User: My target is the S1-like domain of chloroplast translation initiation factor IF-1 from barley, Hordeum vulgare: REKKNPREAKVTFEGLVTEALPNGMFRVRLENDTIILGYISGKIRSSSIRILMGDRVKIEVSRYDSSKGRIIYRLP

My starting design is an 83-residue minibinder: QQQQEEEEEKMVKNYEKMVNDYAEENADEPDEDEFEDVEFILMVDLQEFARKKSRKKIKKLIKLLKKIRKILLKLAAKKKAQQ

The two are predicted to dock like this:
Amino acid sequence: REKKNPREAKVTFEGLVTEALPNGMFRVRLENDTIILGYISGKIRSSSIRILMGDRVKIEVSRYDSSKGRIIYRLP
Amino acid sequence: QQQQEEEEEKMVKNYEKMVNDYAEENADEPDEDEFEDVEFILMVDLQEFARKKSRKKIKKLIKLLKKIRKILLKLAAKKKAQQ
Repeated sequence: REKKNPREAKVTFEGLVTEALPNGMFRVRLENDTIILGYISGKIRSSSIRILMGDRVKIEVSRYDSSKGRIIYRLP
Repeated sequence: QQQQEEEEEKMVKNYEKMVNDYAEENADEPDEDEFEDVEFILMVDLQEFARKKSRKKIKKLIKLLKKIRKILLKLAAKKKAQQ
């Protein structure tokens, strides 16, 4: 029953991009009004998807720093 | 303040642990997304320490960044060889 893989599912949230910042960073407000700093995942960057202010995104909160997250895709 | 310096030293130790744990856990299964997270966190903190002019912590963060980039280069080479 016990898995040795420490890569359990990361916690993801939906959020709104409130500001585009330099160097591909974004300010994202989560549904609980917490604001975190997000960056675009390599998968999104390679998919030619652009993230803009006002977009709704799904973001993985980092297990190393809960004030930072990785934007994994744009919501319709 | 001394408490703030202790918190910053703890953060750097946590980054060192993250890099070493990743290298041990992912030697056979590369995970680029985890390295992106660690590299992003270090880059943001490097910019913040540069503004505070904390040269000792900048040196430690630069050393950690070089270690991460070396691991990423190994992972990229492994992926290319597997194609």

How does it sit on the target?

Advisor: Mainly through its second helix. Binder Phe40 lies against target Met25, Leu37, Gly38, Tyr39 and Lys68, with binder Ile41 and Val44 extending the patch. Binder Glu36 and Asp37 meet target Tyr39, while Asp33 and Asp37 form salt bridges with target Arg70. From the first helix, Met18 touches target Tyr64. All structures and binding outcomes here are computed, not measured.

User: Tell me whether D33W/V38Y affects binding.

Advisor: It seems to: predicted binding weakens. In the parent sequence, Asp33 pairs with target Arg70 and Val38 rests against target Tyr64. The candidate has no reliable pose. Losing the charge or adding two bulky rings could be responsible, and neither mutation is kept.

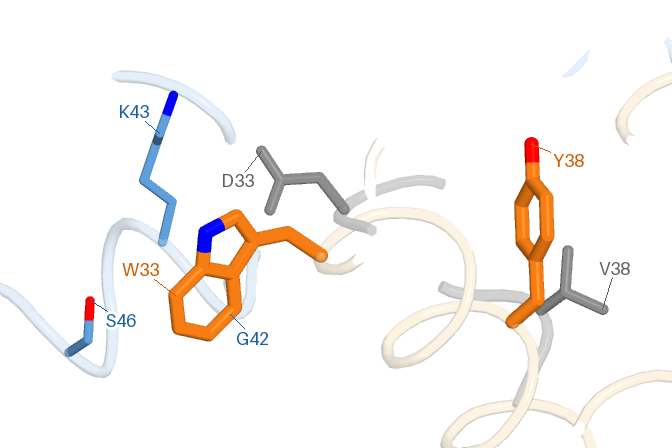
D33W/V38Y near target Gly42, Lys43 and Ser46, with the old binder overlaid on the new pose, old side chains gray, new ones orange and target residues blue. Each close-up shows one of several predicted models, with close polar atoms joined by dashes; the discussion ignores those that don't recur across predictions.

User: Does E36V strengthen binding?

Advisor: No, binding is predicted to get weaker. Binder Glu36 lies against target Tyr39 and hydrogen bonds to the backbone of target Gly42. Valine's placement is uncertain, but its short, nonpolar side chain cannot make that bond, which may explain the loss. Glu36 stays.

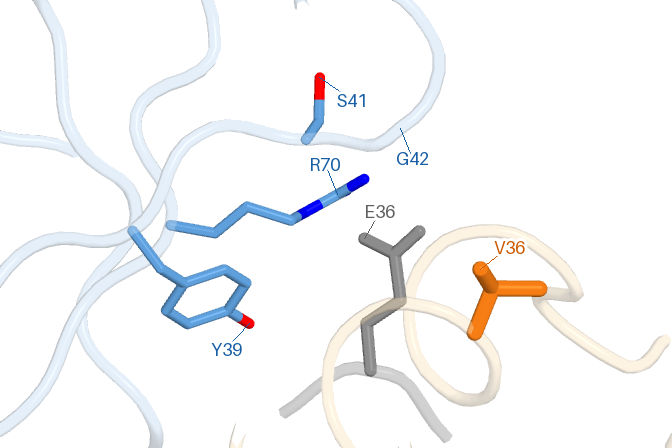
E36V beside target Tyr39, Ser41, Gly42 and Arg70.

User: Is binding worse or better with E25L/D37F?

Advisor: Neither; the prediction is about unchanged. Binder Glu25, in the first helix, has no stable contact, whereas Asp37 hydrogen bonds to target Tyr39 and pairs with target Arg70. With no dependable pose, it is unclear what offsets the loss of aspartate's polar contacts. The parent sequence stands.

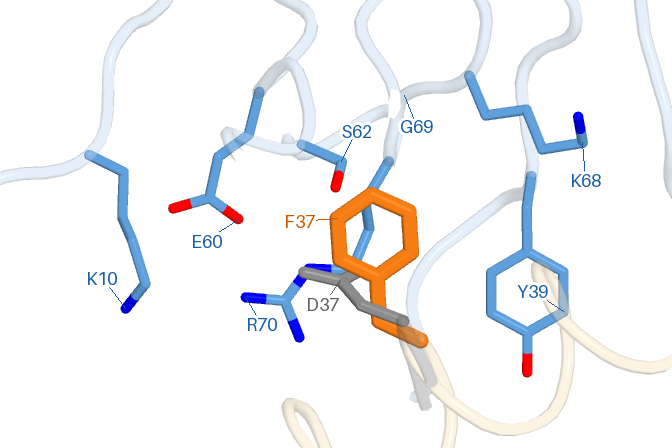
D37F among target Tyr39, Glu60, Ser62 and Arg70.

User: After F40Q/I41Y, how well does the design bind?

Advisor: Probably less well than before, so the pair is dropped. Binder Phe40 covers the patch around target Met25 and Leu37, and Ile41 touches target Tyr64, Asp65 and Lys68. Neither replacement is placed with confidence. Glutamine may be too polar, or tyrosine too large.

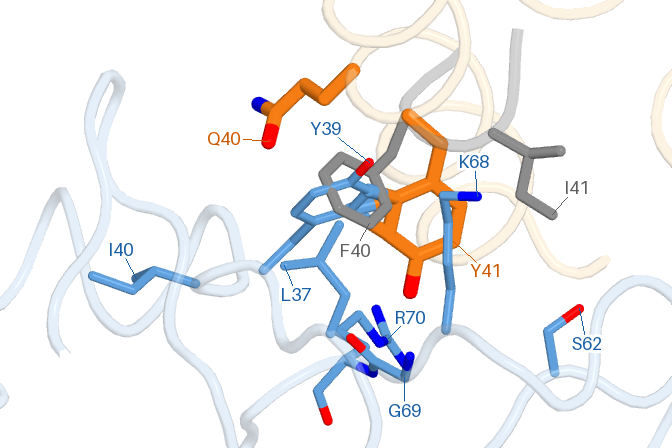
F40Q/I41Y near target Leu37, Tyr39 and Lys68.

User: Is D33Y/D37A a stronger or weaker binder than the parent sequence?

Advisor: Weaker, by prediction, and it is set aside. It removes both binder aspartates that pair with target Arg70, along with a side-chain hydrogen bond to target Tyr39. Perhaps the replacements offer too little in return, though their arrangement is unresolved.

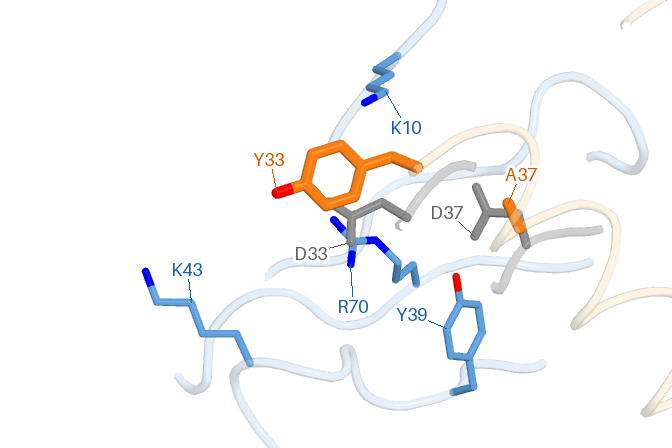
D33Y/D37A with target Tyr39, Lys43 and Arg70.

User: Does N26Q/F40R weaken the interaction?

Advisor: Yes, the modelled interaction weakens, and the parent sequence stays. Binder Asn26, in the first helix, has no lasting contact, so suspicion falls on position 40. Arginine would bring positive charge to a largely nonpolar patch beside target Lys68. That is an inference, since the mutations come together and yield no clear pose.

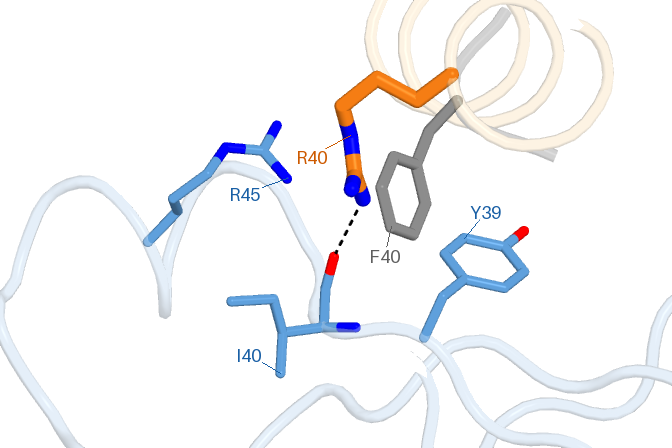
F40R near target Tyr39, Ile40 and Arg45, with the old binder overlaid on the new pose.

User: Tell me whether F40M affects binding.

Advisor: It doesn't appear to in the prediction. Of the ring's former partners, methionine keeps only target Tyr39, and the binder shifts. Its Glu36 stops packing against that tyrosine, but its Tyr22 reaches target Tyr64 and its Glu25 bonds with target Asn5 and Arg63. These gains may balance the losses. Phe40 is retained.

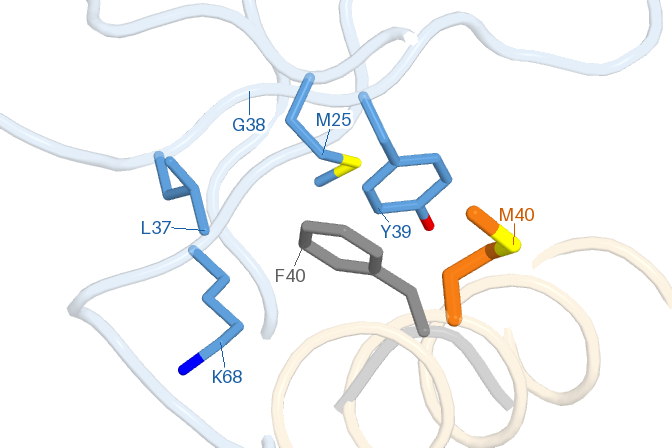
F40M with target Met25, Leu37, Tyr39 and Lys68.

User: Does F40N strengthen binding?

Advisor: No, computed binding gets weaker, so Phe40 remains. No trustworthy pose emerges, but this mutation isolates the position. Small, polar asparagine probably cannot cover the surface around target Met25, Leu37 and Tyr39 as a large hydrophobic side chain does.

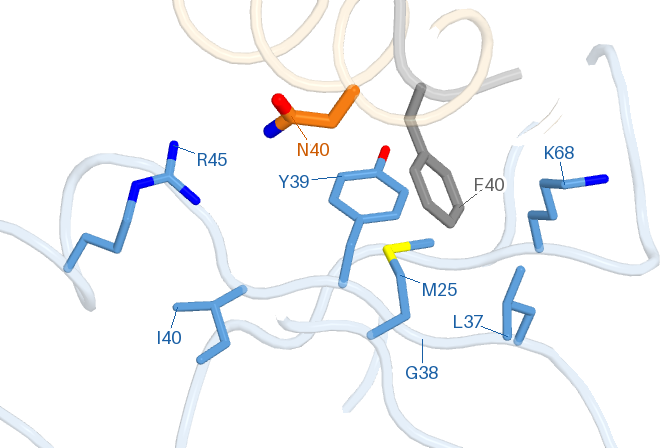
F40N with target Met25, Leu37, Gly38 and Tyr39.

User: Is binding worse or better with M18F?

Advisor: Worse, as modelled. Binder Met18 leans on target Tyr64, and a rigid ring may fit there less easily than flexible methionine. The candidate's pose is too uncertain to confirm this. Met18 is kept.

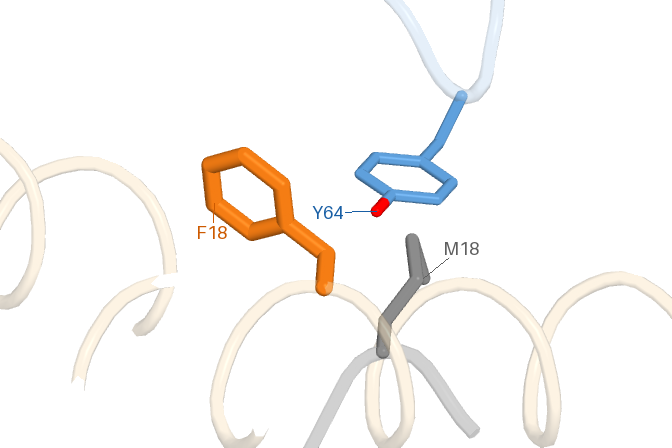
M18F beside target Tyr64.

User: After M11K, how well does the design bind?

Advisor: Probably slightly better than before. Neither methionine nor lysine at this first-helix position holds a steady target contact, and binder Asp37 loses its salt bridge with target Arg70, so the contacts don't explain the gain. This candidate becomes the parent sequence.

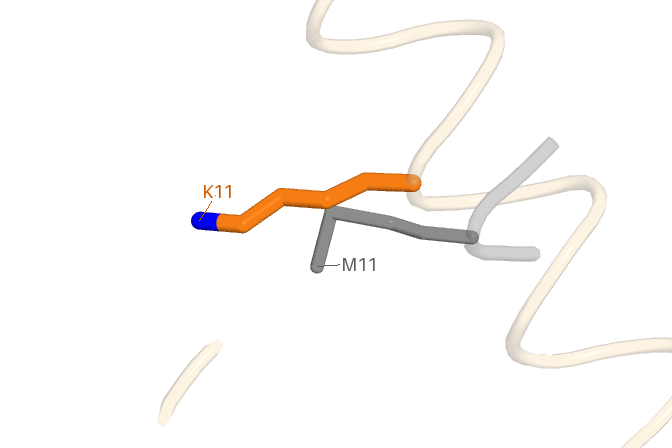
M11K, with no target residue close enough to draw.

User: Is D37F/V38A a stronger or weaker binder than that parent sequence?

Advisor: Stronger, by prediction, and both mutations carry forward. Binder position 37 trades hydrogen bonds with target Tyr39 for packing across target Tyr39, Glu60, Ser62, Gly69 and Arg70. Ala38 gives up valine's contact with target Tyr64. Elsewhere, binder Tyr15 gains a hydrogen bond to target Asp65, Asp33 loses its salt bridge with target Arg70, and Lys11 approaches the like-charged target Lys68.

The ring's broad coverage plausibly helps. However, D37F brings no gain alongside E25L on the earlier sequence, so its surroundings seem to matter, and it cannot take sole credit.

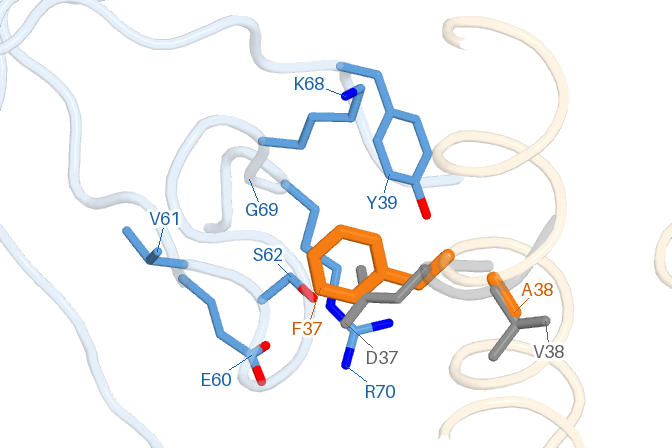
D37F/V38A with target Tyr39, Glu60, Ser62, Gly69 and Arg70.

User: Does E34I weaken the interaction?

Advisor: Yes, the predicted interaction weakens greatly. In the current parent sequence, second-helix Glu34 forms salt bridges with target Lys10 and Arg70, despite lying near target Glu60. Isoleucine cannot pair with those positive charges, a likely reason for the drop, although the candidate has no settled pose. It is discarded.

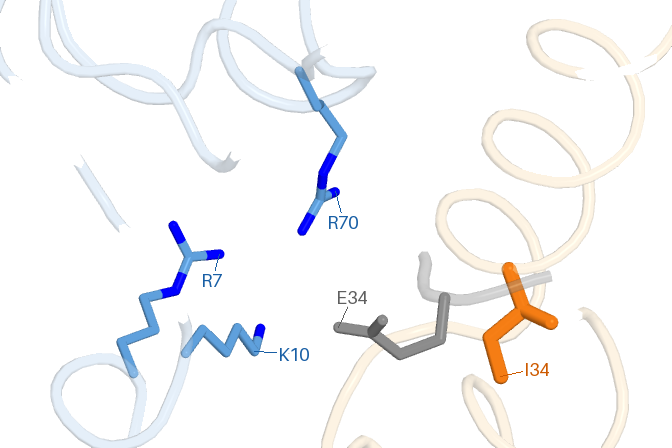
E34I near target Arg7, Lys10 and Arg70.

User: Tell me whether E34D affects binding.

Advisor: It seems to: modelled binding improves slightly. Aspartate keeps the salt bridge to target Arg70, pairs with target Arg7 in place of Lys10, and is no longer close to target Glu60. The shorter acid may preserve attraction with less repulsion. Binder Phe37 also gains a backbone hydrogen bond to target Tyr39, and Asp33 touches target Lys43. E34D is adopted.

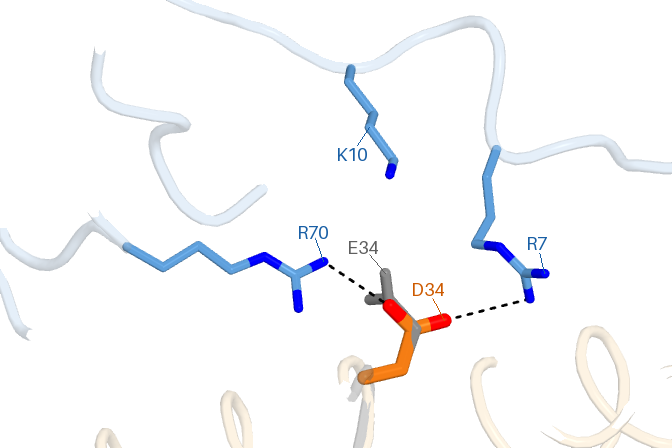
E34D near target Arg7, Lys10 and Arg70.

User: Does N20D/S54A strengthen binding?

Advisor: Yes, it is expected to strengthen binding slightly, and both mutations join the parent sequence. Binder position 20 is in the first helix and 54 in a loop. Neither steadily touches the target before or after, so the contacts offer no explanation.

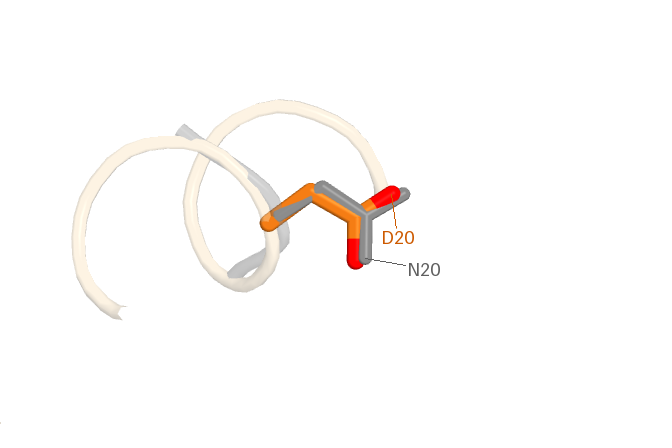
N20D, with no target residue near enough to show.

User: Is binding worse or better with K80A?

Advisor: Neither; computed binding is about the same. This third-helix position has no regular target partner as lysine or alanine. Binder Glu25 and Asn26 pick up hydrogen bonds to target Arg7 and Lys3, respectively, without evident benefit. Lys80 stays.

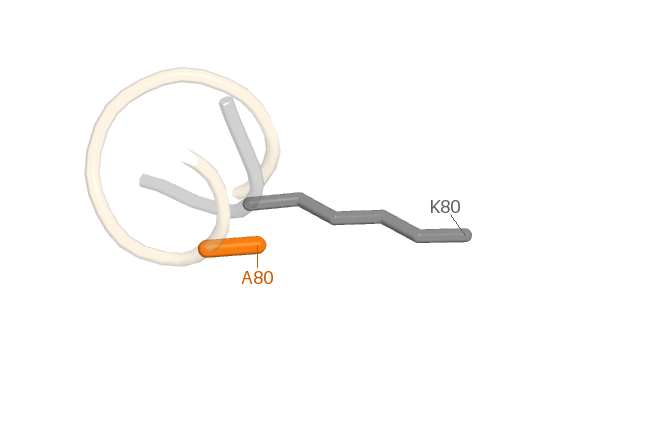
K80A, with no target residue within drawing distance.

User: After F35Y/F37D, how well does the design bind?

Advisor: Probably far less well than before. Binder position 35 makes no stable contact either way. Asp37 touches and hydrogen bonds to target Tyr39, but lacks the ring's packing against target Ser62, Gly69 and Arg70. That lost coverage is the likelier cause, though F35Y may contribute. New contacts, including a salt bridge from binder Lys17 to target Glu8, apparently cannot compensate. The parent sequence is unchanged.

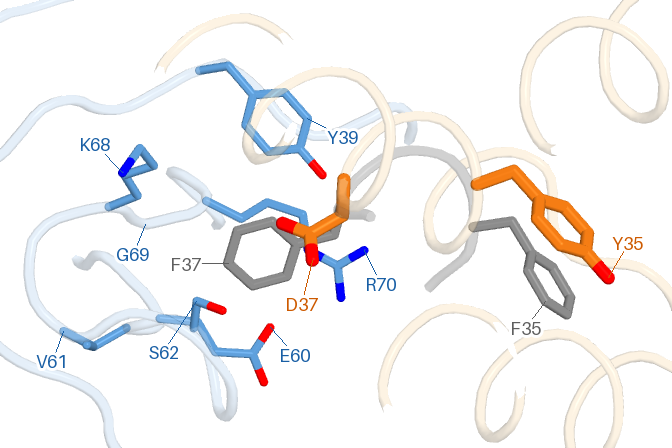
F35Y/F37D with target Tyr39, Ser62, Gly69 and Arg70.

User: Is V12I/I68L a stronger or weaker binder than the parent sequence?

Advisor: Stronger, in the prediction, and both mutations are kept. These positions, in the binder's first and third helices, have no consistent target contact before or after. Binder Glu36 gains packing against target Tyr39, while Tyr22 leaves target Tyr64. The helices may settle differently, but the contacts don't establish why binding improves.

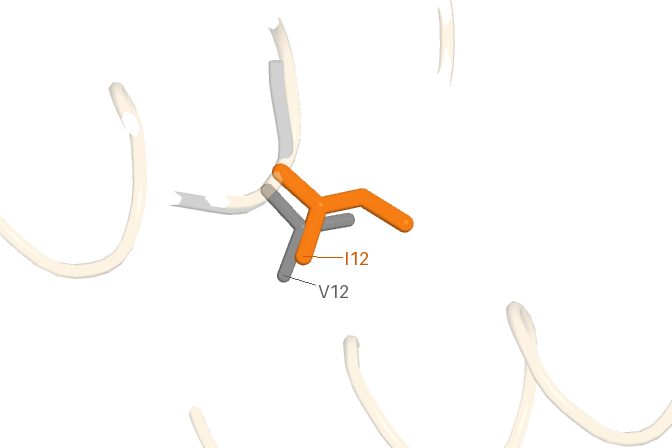
V12I, with no target residue close enough to appear.

User: Which design comes out best, and what does this target want from a binder?

Advisor: The best carries M11K/V12I/N20D/E34D/D37F/V38A/S54A/I68L: QQQQEEEEEKKIKNYEKMVDDYAEENADEPDEDDFEFAEFILMVDLQEFARKKARKKIKKLIKLLKKLRKILLKLAAKKKAQQ

It is predicted to bind far better than the start, with moderate confidence in the interface.

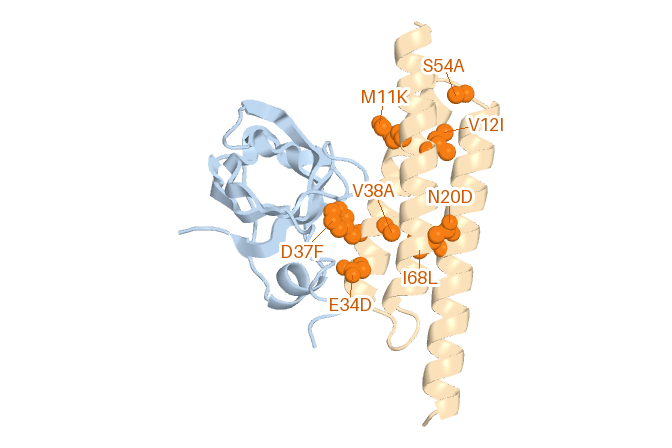
The whole final complex, with the target pale blue, the binder pale orange and side chains that differ from the start as orange spheres.

The predictions favor a second helix presenting two large hydrophobic side chains around target Tyr39. Binder Phe37, adopted together with Ala38, reaches target Ser62, Gly69 and Arg70. Phe40 covers target Met25 and Leu37, though methionine is tolerated. Binder Ile41 and Val44 add packing against target Lys68. On the first helix, Met18 meets target Tyr64 and Tyr15 bonds to target Asp65.

Around this center, they favor acids facing the target's positive charges, especially at binder position 34, where aspartate slightly outdoes glutamate. Binder Glu25, Asp33, Glu36 and Asp45 also form salt bridges.

They disfavor branched nonpolar replacements for the acids at binder positions 34 and 36, polar or charged residues at 40, and phenylalanine at 18. On the less direct evidence of paired mutations, they also argue against aromatic rings at 33 and a return to aspartate at 37.